The binder covers a mostly helical surface on an Hpt domain-containing protein from Litoreibacter, where leucines and an alanine lie among charged side chains and a few loop residues.

Target sequence: MQQSVVESGLSHIRLRFLALLDERLDKLELEIDGIALPQRRARALASIQAEAHKIAGTAAVIGFSELGQIAALVDHSIASFCAENCNENSIKKIQGQVDELIEAGVKVVQAHSAG

Starting nanobody (VHH) sequence: QVQLVESGGGLVQAGGSLRLSCTASGYTDIFALSAWYRQAPGKERELVAAILRSGVRAYADSVKGRFTISRDNTKNTVSLQMDSLKPEDTAVYYCNAFEFDEDGDEEDDFWGQGTQVTVSS

Folding the sequences together gives this model.
């Protein structure tokens, strides 16, 4: 039997992170289309920012630094959005960054140690 | 009131198979995380297998290729098919179901009573 205590503890913590990330990705996928719709945009951006902020706050500690960096970029881009008068270029840029976050998150969930 | 009810444990010869089942009573949704853990005498509890709400599965290295976790959403049942059993698989097996609150903190962490699996040589 390998050193199950250490590996089980790390696997347990990583498993809970992956389960939570899976939930956050579903929420990001539900909200991303709302960015394009003026009546839904503010709520969509707030929801997306909240999810990205939480991913950025935890991902590096668990060992997913690249995911954390992508999440932090989404968080910061949304925070500065109000200063740019919400033009189409800013909206398209944020949508692309959110797509990148979703893609990176899906790769992390799919590539975890259970694979 | 949610309760996890385990079944399917017992005594089996090495090389044999068992199927464990865990049914959640009083709960109608799929948990964010459902898992099987095991604990042998004198050892710490260790993760055996898990399934996420999305269907993503995870296994301990020691059981990969031999154990299969599955979920029947219509019956609120999570199962562990254990094939090619070895004496070192002897342990009490525990069902676990876990759910997050809206902030991502622990909301619910339910455990079954445990079921004994004994693999004789």
């Amino acid at each position: 039997m390998q050193q199950s205590v250490v590996e089980s503890g790390l696997s347990h913590i990583r498993l809970r992170f992956l389960a939570l990330l899976d939930e956050r990705l579903d929420k990001l996928e539900l909200e991303i289309d709302g960015i394009a719709l003026p009546q839904r945009r503010a709520r969509a951006l707030a929801s997306i920012q909240a999810e990205a902020h939480k991913i950025a706050g935890t991902a590096a500690v668990i060992g997913f630094s690249e995911l954390g960096q992508i999440a932090a970029l989404v968080d910061h881009s949304i925070a500065s959005f109000c200063a740019e008068n919400c033009n189409e270029n800013s909206i398209k840029k944020i949508q692309g960054q959110v797509d990148e976050l979703i893609e990176a998150g899906v790769k992390v969930v799919q590539a975890h140690s259970a694979g | 009131q949610v309760q996890l009810v385990e079944s399917g444990g017992g005594l089996v010869q090495a090389g044999g198979s068992l199927r464990l089942s865990c049914t959640a009573s009083g709960y109608t949704d799929i948990f964010a995380l459902s898992a099987w853990y095991r604990q042998a005498p004198g050892k710490e509890r260790e993760l055996v297998a898990a399934i996420l709400r999305s269907g993503v599965r995870a296994y301990a290295d020691s059981v990969k290729g031999r154990f299969t976790i599955s979920r029947d959403n219509t019956k609120n049942t999570v199962s562990l098919q254990m094939d090619s059993l070895k004496p070192e698989d002897t342990a009490v097996y525990y069902c676990n179901a876990f759910e997050f609150d809206e902030d991502g903190d622990e909301e619910d962490d339910f455990w079954g009573q445990g079921t004994q699996v004994t693999v004789s040589s």

Every structure and binding outcome here comes from computation, not experiment. Residues are numbered sequentially along each chain, not by an antibody scheme. Changes are always in the binder, whose variable loops are CDR1, CDR2 and CDR3, and target residues are marked as such. Each design is built on and compared with the parent, the best design so far.

## Design 1

Q: What happens with p.Leu33Phe in CDR1, p.Arg53His in CDR2, and p.Phe98Tyr and p.Phe100Trp in CDR3?

A: The predicted loss is large, and the binder cannot be placed reliably. In the parent, Leu33 rests on target Leu15, the phenylalanines cover target Arg16, Ala19 and Leu20, and Arg53 forms a salt bridge with target Glu23. Crowding or the loss of that charge pair may be responsible.

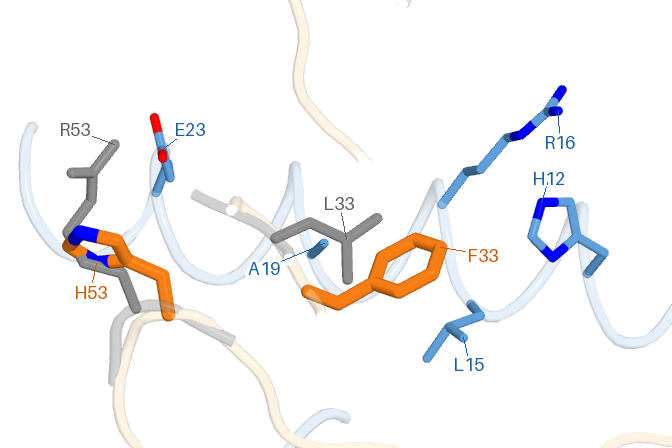
Changes p.Leu33Phe and p.Arg53His near target Leu15, Ala19 and Glu23, with old side chains gray, new ones orange and target residues blue. These views use one predicted model apiece and draw its polar contacts as dashes; a bond that most other predictions lack is treated as absent in the text.

## Design 2

Q: How does p.Phe98Lys in CDR3 fare?

A: It is expected to help, and this becomes the parent. Phe98 lay against target Arg16, whereas Lys98 only grazes target His12. Binder Asp109 loses its salt bridge to target Arg16, but Leu33 reaches target Ala19 and Ser54 adds a backbone hydrogen bond to target Asp22, so the benefit may be indirect.

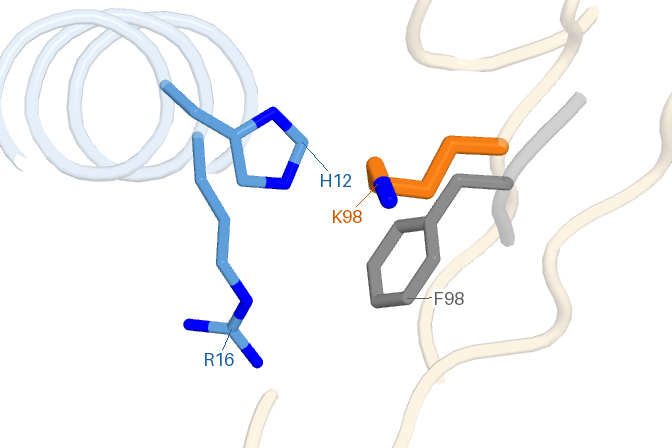
Change p.Phe98Lys beside target His12 and Arg16.

## Design 3

Q: What does p.Arg57Ile in CDR2 do?

A: It is predicted to be harmless but no improvement, so the parent stays. Light contact with target His112 and Ser113 gives way to a backbone-to-backbone hydrogen bond with target Ala114, a bond that needs no particular side chain.

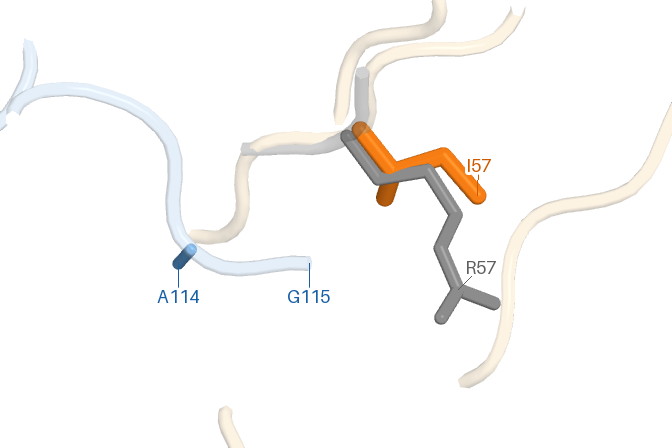
Change p.Arg57Ile beside target Ala114 and Gly115.

## Design 4

Q: What follows from p.Ala58Leu and p.Tyr59Phe in CDR2, with p.Phe100Asp and p.Glu107Gln in CDR3?

A: The set is expected to hurt badly. Leu58 packs against target Leu10 and His112, and Phe59 against target Ala114, where contact was faint. However, Asp100 trades packing for a negative charge near target Glu23, and Gln107 gives up a salt bridge to target Arg16. The CDR3 costs probably outweigh the added packing.

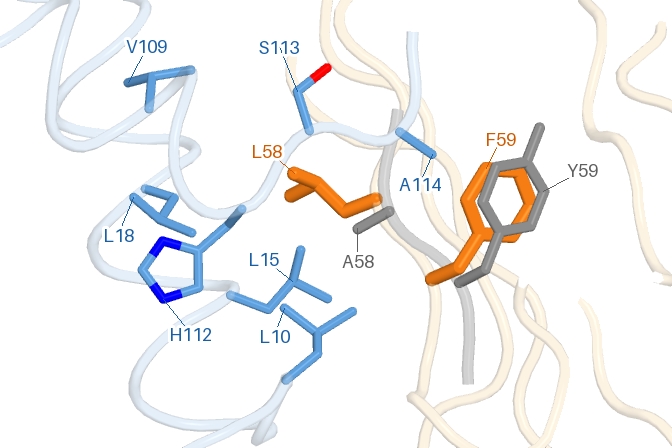
Changes p.Ala58Leu and p.Tyr59Phe near target Leu10, His112 and Ala114.

## Design 5

Q: How do p.Leu52Phe, p.Arg53Gln and p.Ala58Pro in CDR2 combine with p.Lys98Tyr in CDR3?

A: They bring a large predicted loss. Phe52 extends its packing to target Leu15, Leu18 and Val109, Pro58 meets target Leu10, and Tyr98 meets target Arg16. Yet the salt bridges from Arg53 to target Glu23 and from Glu107 to target Arg16 vanish, suggesting that extra packing does not replace them.

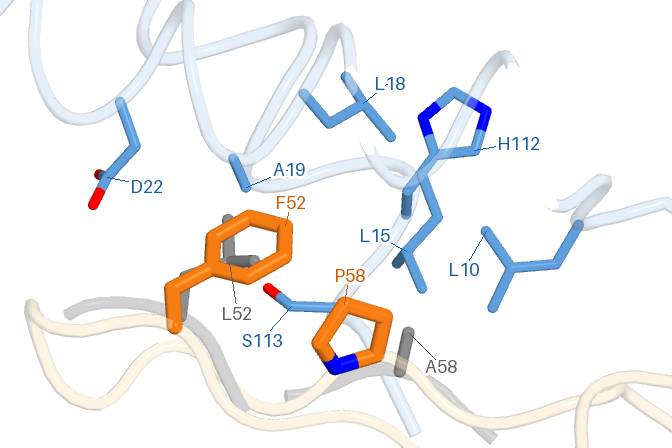
Changes p.Leu52Phe and p.Ala58Pro near target Leu10, Leu18, Ala19 and Asp22.

## Design 6

Q: What is the effect of p.Phe100His in CDR3?

A: It is predicted to be very harmful, and no dependable binding arrangement emerges. Phe100 covered target Arg16, Ala19 and Leu20, and in this parent the smaller, more polar ring may be a poor substitute.

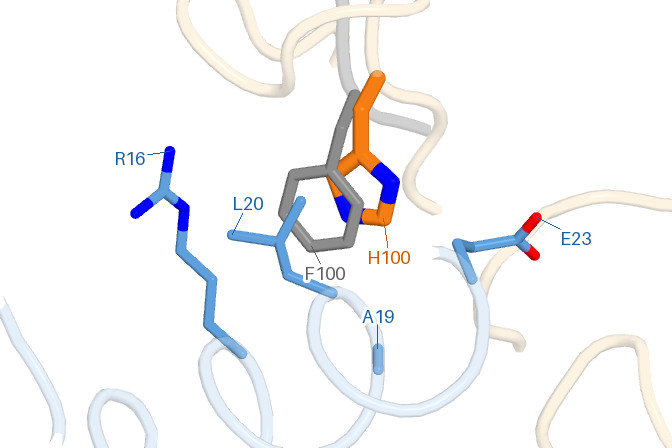
Change p.Phe100His among target Arg16, Ala19, Leu20 and Glu23.

## Design 7

Q: What if p.Phe100His comes with p.Lys98Leu in CDR3 and p.Arg57Ile in CDR2?

A: This is expected to hurt, though less than histidine alone. His100 shifts to target Leu20 and Glu23, Leu98 also meets target Leu20, and Ile57 bonds to the backbone of target Ala114. Leu33 and residue 100 both leave target Ala19, which may contribute to the loss.

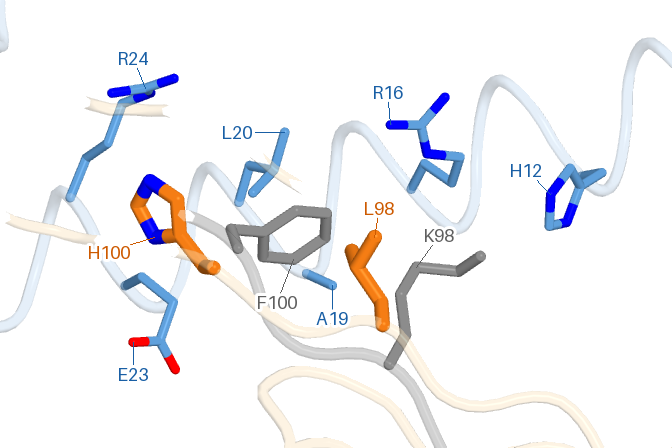
Changes p.Phe100His and p.Lys98Leu near target Arg16, Leu20 and Glu23.

## Design 8

Q: How does p.Glu102Gln in CDR3 fare?

A: It is predicted to be neutral and is not kept. Either residue makes a backbone hydrogen bond to target Lys27, so the charge seems dispensable here.

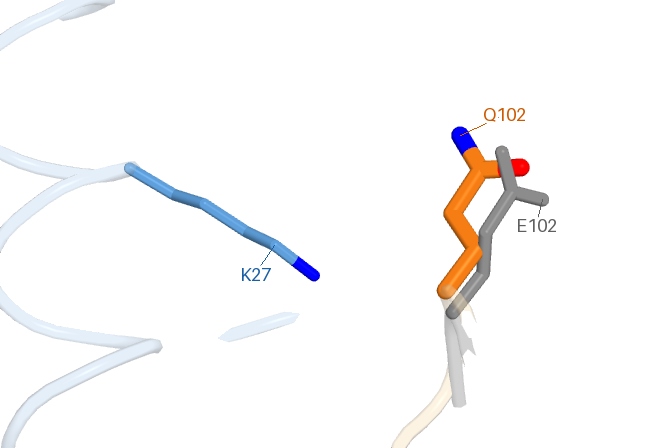
Change p.Glu102Gln beside target Lys27.

## Design 9

Q: What comes of p.Leu52Arg and p.Val56Ile in CDR2, with p.Glu102Ser and p.Gly104Ser in CDR3?

A: A large loss is predicted, with no trustworthy model of the complex. In the parent, Leu52 lies on target Ala19 and Asp22, Val56 lies on target Val109, and Glu102 and Gly104 make backbone hydrogen bonds to target Lys27 and Arg16, respectively. A long, charged arginine at a packing position is one possible culprit.

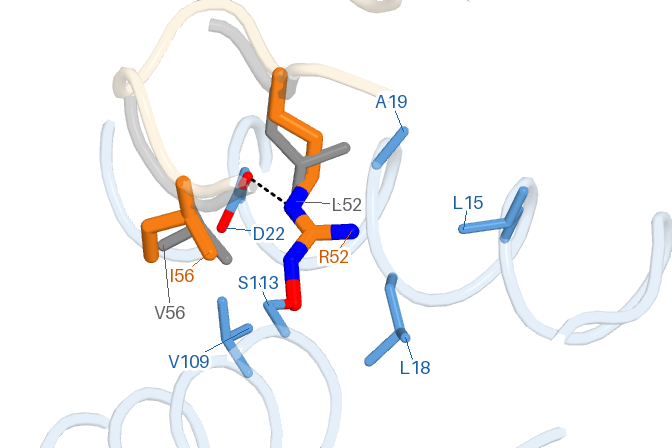
Changes p.Leu52Arg and p.Val56Ile near target Ala19, Asp22 and Val109.

## Design 10

Q: What about p.Ala32Ile in CDR1, p.Arg57Leu in CDR2, and p.Phe100His and p.Gly104Thr in CDR3?

A: Predicted binding is about unchanged, and the parent stays. Ile32 extends from target Glu23 onto target Ala19 and Leu20, His100 hydrogen-bonds to target Glu23, and Leu57 bonds to the backbone of target Ala114. Thr104 loses glycine's bond to target Arg16. Isoleucine may replace packing that histidine gives up, though no design isolates this.

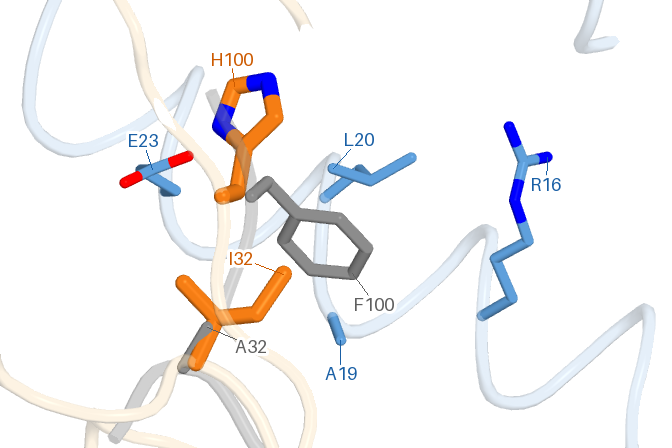
Changes p.Phe100His and p.Ala32Ile near target Ala19, Leu20 and Glu23.

## Design 11

Q: What does p.Asp109Glu in CDR3 do?

A: It is predicted to be harmful. Neither acid holds a steady contact with the target, so there is no direct explanation. Elsewhere, Phe100 leaves target Ala19 and a backbone hydrogen bond to target Arg24 passes from binder Asp103 to Glu102, hinting at a shifted loop.

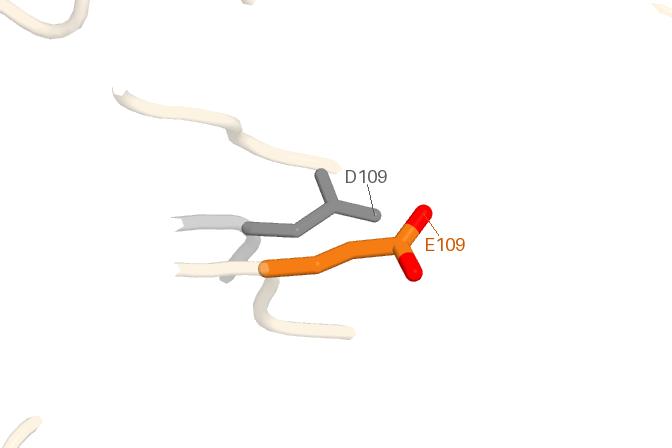
Change p.Asp109Glu, with no target residue near enough to draw.

## Design 12

Q: What is the effect of p.Phe100Met in CDR3?

A: Methionine is expected to hurt greatly. It still covers target Ala19 and Leu20, but both it and binder Glu107 lose packing against target Arg16. A flexible chain may support this region less well than a flat ring.

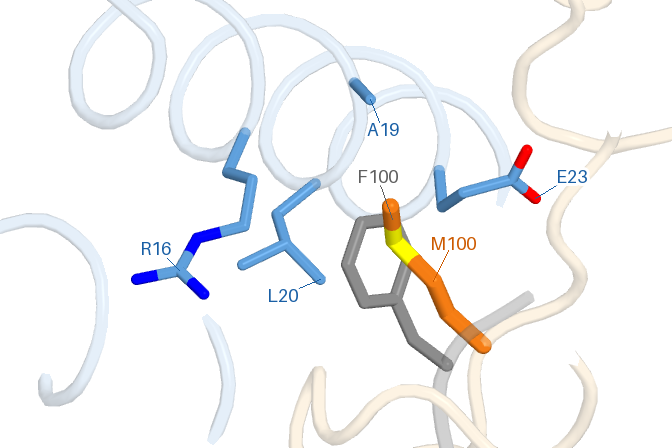
Change p.Phe100Met among target Arg16, Ala19 and Leu20.

## Design 13

Q: How does p.Leu33Phe in CDR1 combine with p.Phe100Met and p.Asp105Ser in CDR3?

A: The result is a large predicted loss, with the binder's position uncertain. The changes alter residues that covered target Leu15, Arg16, Ala19 and Leu20, and remove the acid that paired with target Lys54. Methionine alone was already costly, so the others' share is unclear.

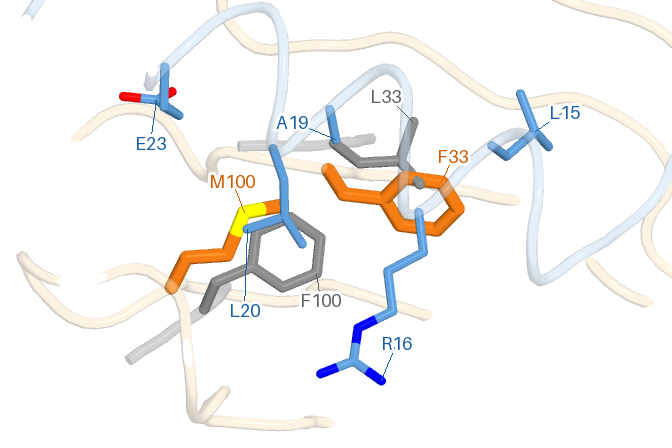
Changes p.Phe100Met and p.Leu33Phe near target Leu15, Ala19 and Leu20.

## Design 14

Q: What happens with p.Ala50Arg and p.Ser54Asp in CDR2, plus p.Lys98Tyr and p.Gly104Leu in CDR3?

A: They are predicted to be very harmful, and no convincing complex results. Arginine may not fit where Ala50 met target Leu15, and aspartate may repel target Asp22, the hydrogen-bond partner of Ser54. Lys98 had little contact, but replacing Gly104 could disturb its backbone bond to target Arg16.

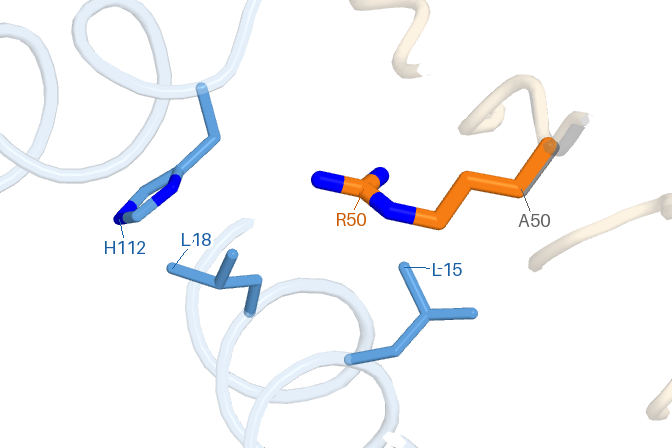
Change p.Ala50Arg, laid onto the parent's pose, near target Leu15, Leu18 and His112.

## Design 15

Q: How does p.Leu33Ile in CDR1 fare?

A: It is expected to hurt severely. Ile33 still touches target Leu15 and Ala19, and Leu52 gains target Leu18, but binder Ala32, Leu47 and Leu52 lose packing with target Glu23, Leu15 and Asp22, respectively. Branching closer to the backbone may displace these neighbours.

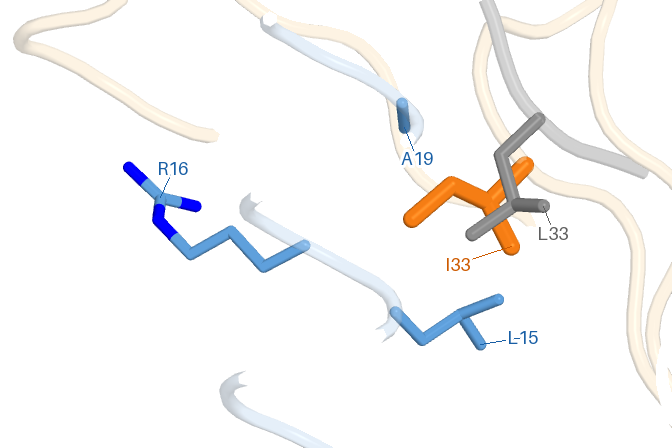
Change p.Leu33Ile beside target Leu15, Arg16 and Ala19.

## Design 16

Q: What follows from p.Ala58Ile in CDR2, with p.Lys98Leu and p.Asp109Glu in CDR3?

A: A predicted gain makes this the new parent. All three positions had little or no contact before. Now Ile58 nestles against target Leu10 and His112, Leu98 lies along target Arg16, and Glu109 hydrogen-bonds to target His12. Glu109 was unfavorable alone, so its value may depend on its neighbours, and no single change can take the credit.

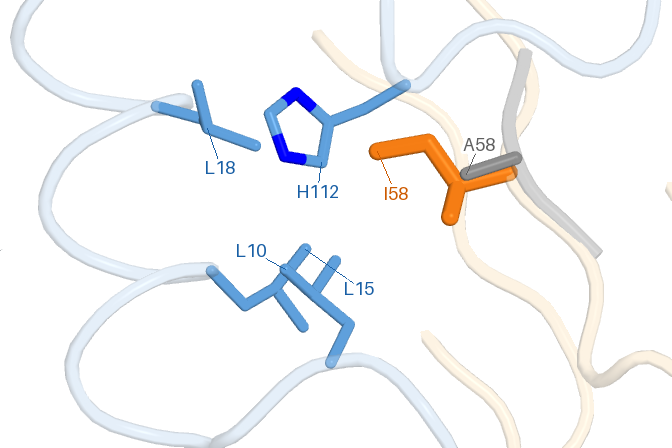
Change p.Ala58Ile near target Leu10, Leu15, Leu18 and His112.

## Design 17

Q: What comes of p.Ile30Gly in CDR1, p.Arg57Ile in CDR2, and p.Phe100His and p.Glu102Gln in CDR3?

A: Together they are predicted to be helpful, and all are kept. His100 leaves target Ala19, keeps target Leu20 and hydrogen-bonds to target Glu23. Residue 102, without steady contact in the parent, now bonds to that glutamate's backbone, while Asp105 gains a salt bridge to target Arg24. Residue 57 keeps its backbone bond, and residue 30 still makes no steady contact. The new polar network plausibly explains the gain.

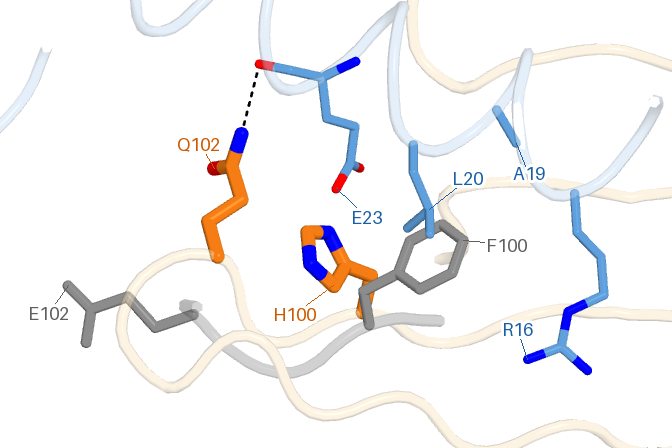
Changes p.Phe100His and p.Glu102Gln near target Ala19, Leu20 and Glu23.

## What the target wants

Design 17 is the best overall, with a large predicted gain over the start. It carries p.Ile30Gly, p.Arg57Ile, p.Ala58Ile, p.Phe98Leu, p.Phe100His, p.Glu102Gln and p.Asp109Glu.

Final sequence: QVQLVESGGGLVQAGGSLRLSCTASGYTDGFALSAWYRQAPGKERELVAAILRSGVIIYADSVKGRFTISRDNTKNTVSLQMDSLKPEDTAVYYCNALEHDQDGDEEDEFWGQGTQVTVSS

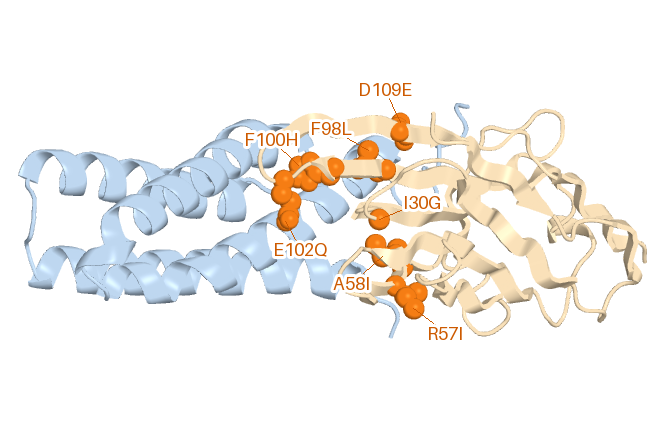
The final complex, with the target pale blue, the binder pale orange and side chains that differ from the start as orange spheres.

The predictions favor a closely fitted nonpolar core, with binder Leu33, Leu47, Ala50 and Leu52 over target Leu15 and Ala19. Aliphatic side chains extend it: Val56 on target Val109, Ile58 on target Leu10 and His112, and Leu98 on target Arg16 and Leu20.

Around this core, they favor matched polar partners. Binder Arg53, His100 and Gln102 engage target Glu23, Ser54 bonds to target Asp22, and framework Tyr37 bonds to target His12. Acids at binder positions 105, 107 and 109 pair with target Arg16, Arg24 and Lys54. Position 100 appears to need a ring, either phenylalanine or, only with suitable accompanying changes, histidine.

The predictions argue against isoleucine at binder position 33 and methionine at 100. Less directly, because those changes came in groups, they discourage bulkier or charged core residues, new acids facing target Asp22 or Glu23, and removing the charged side chains at binder positions 53, 105 and 107.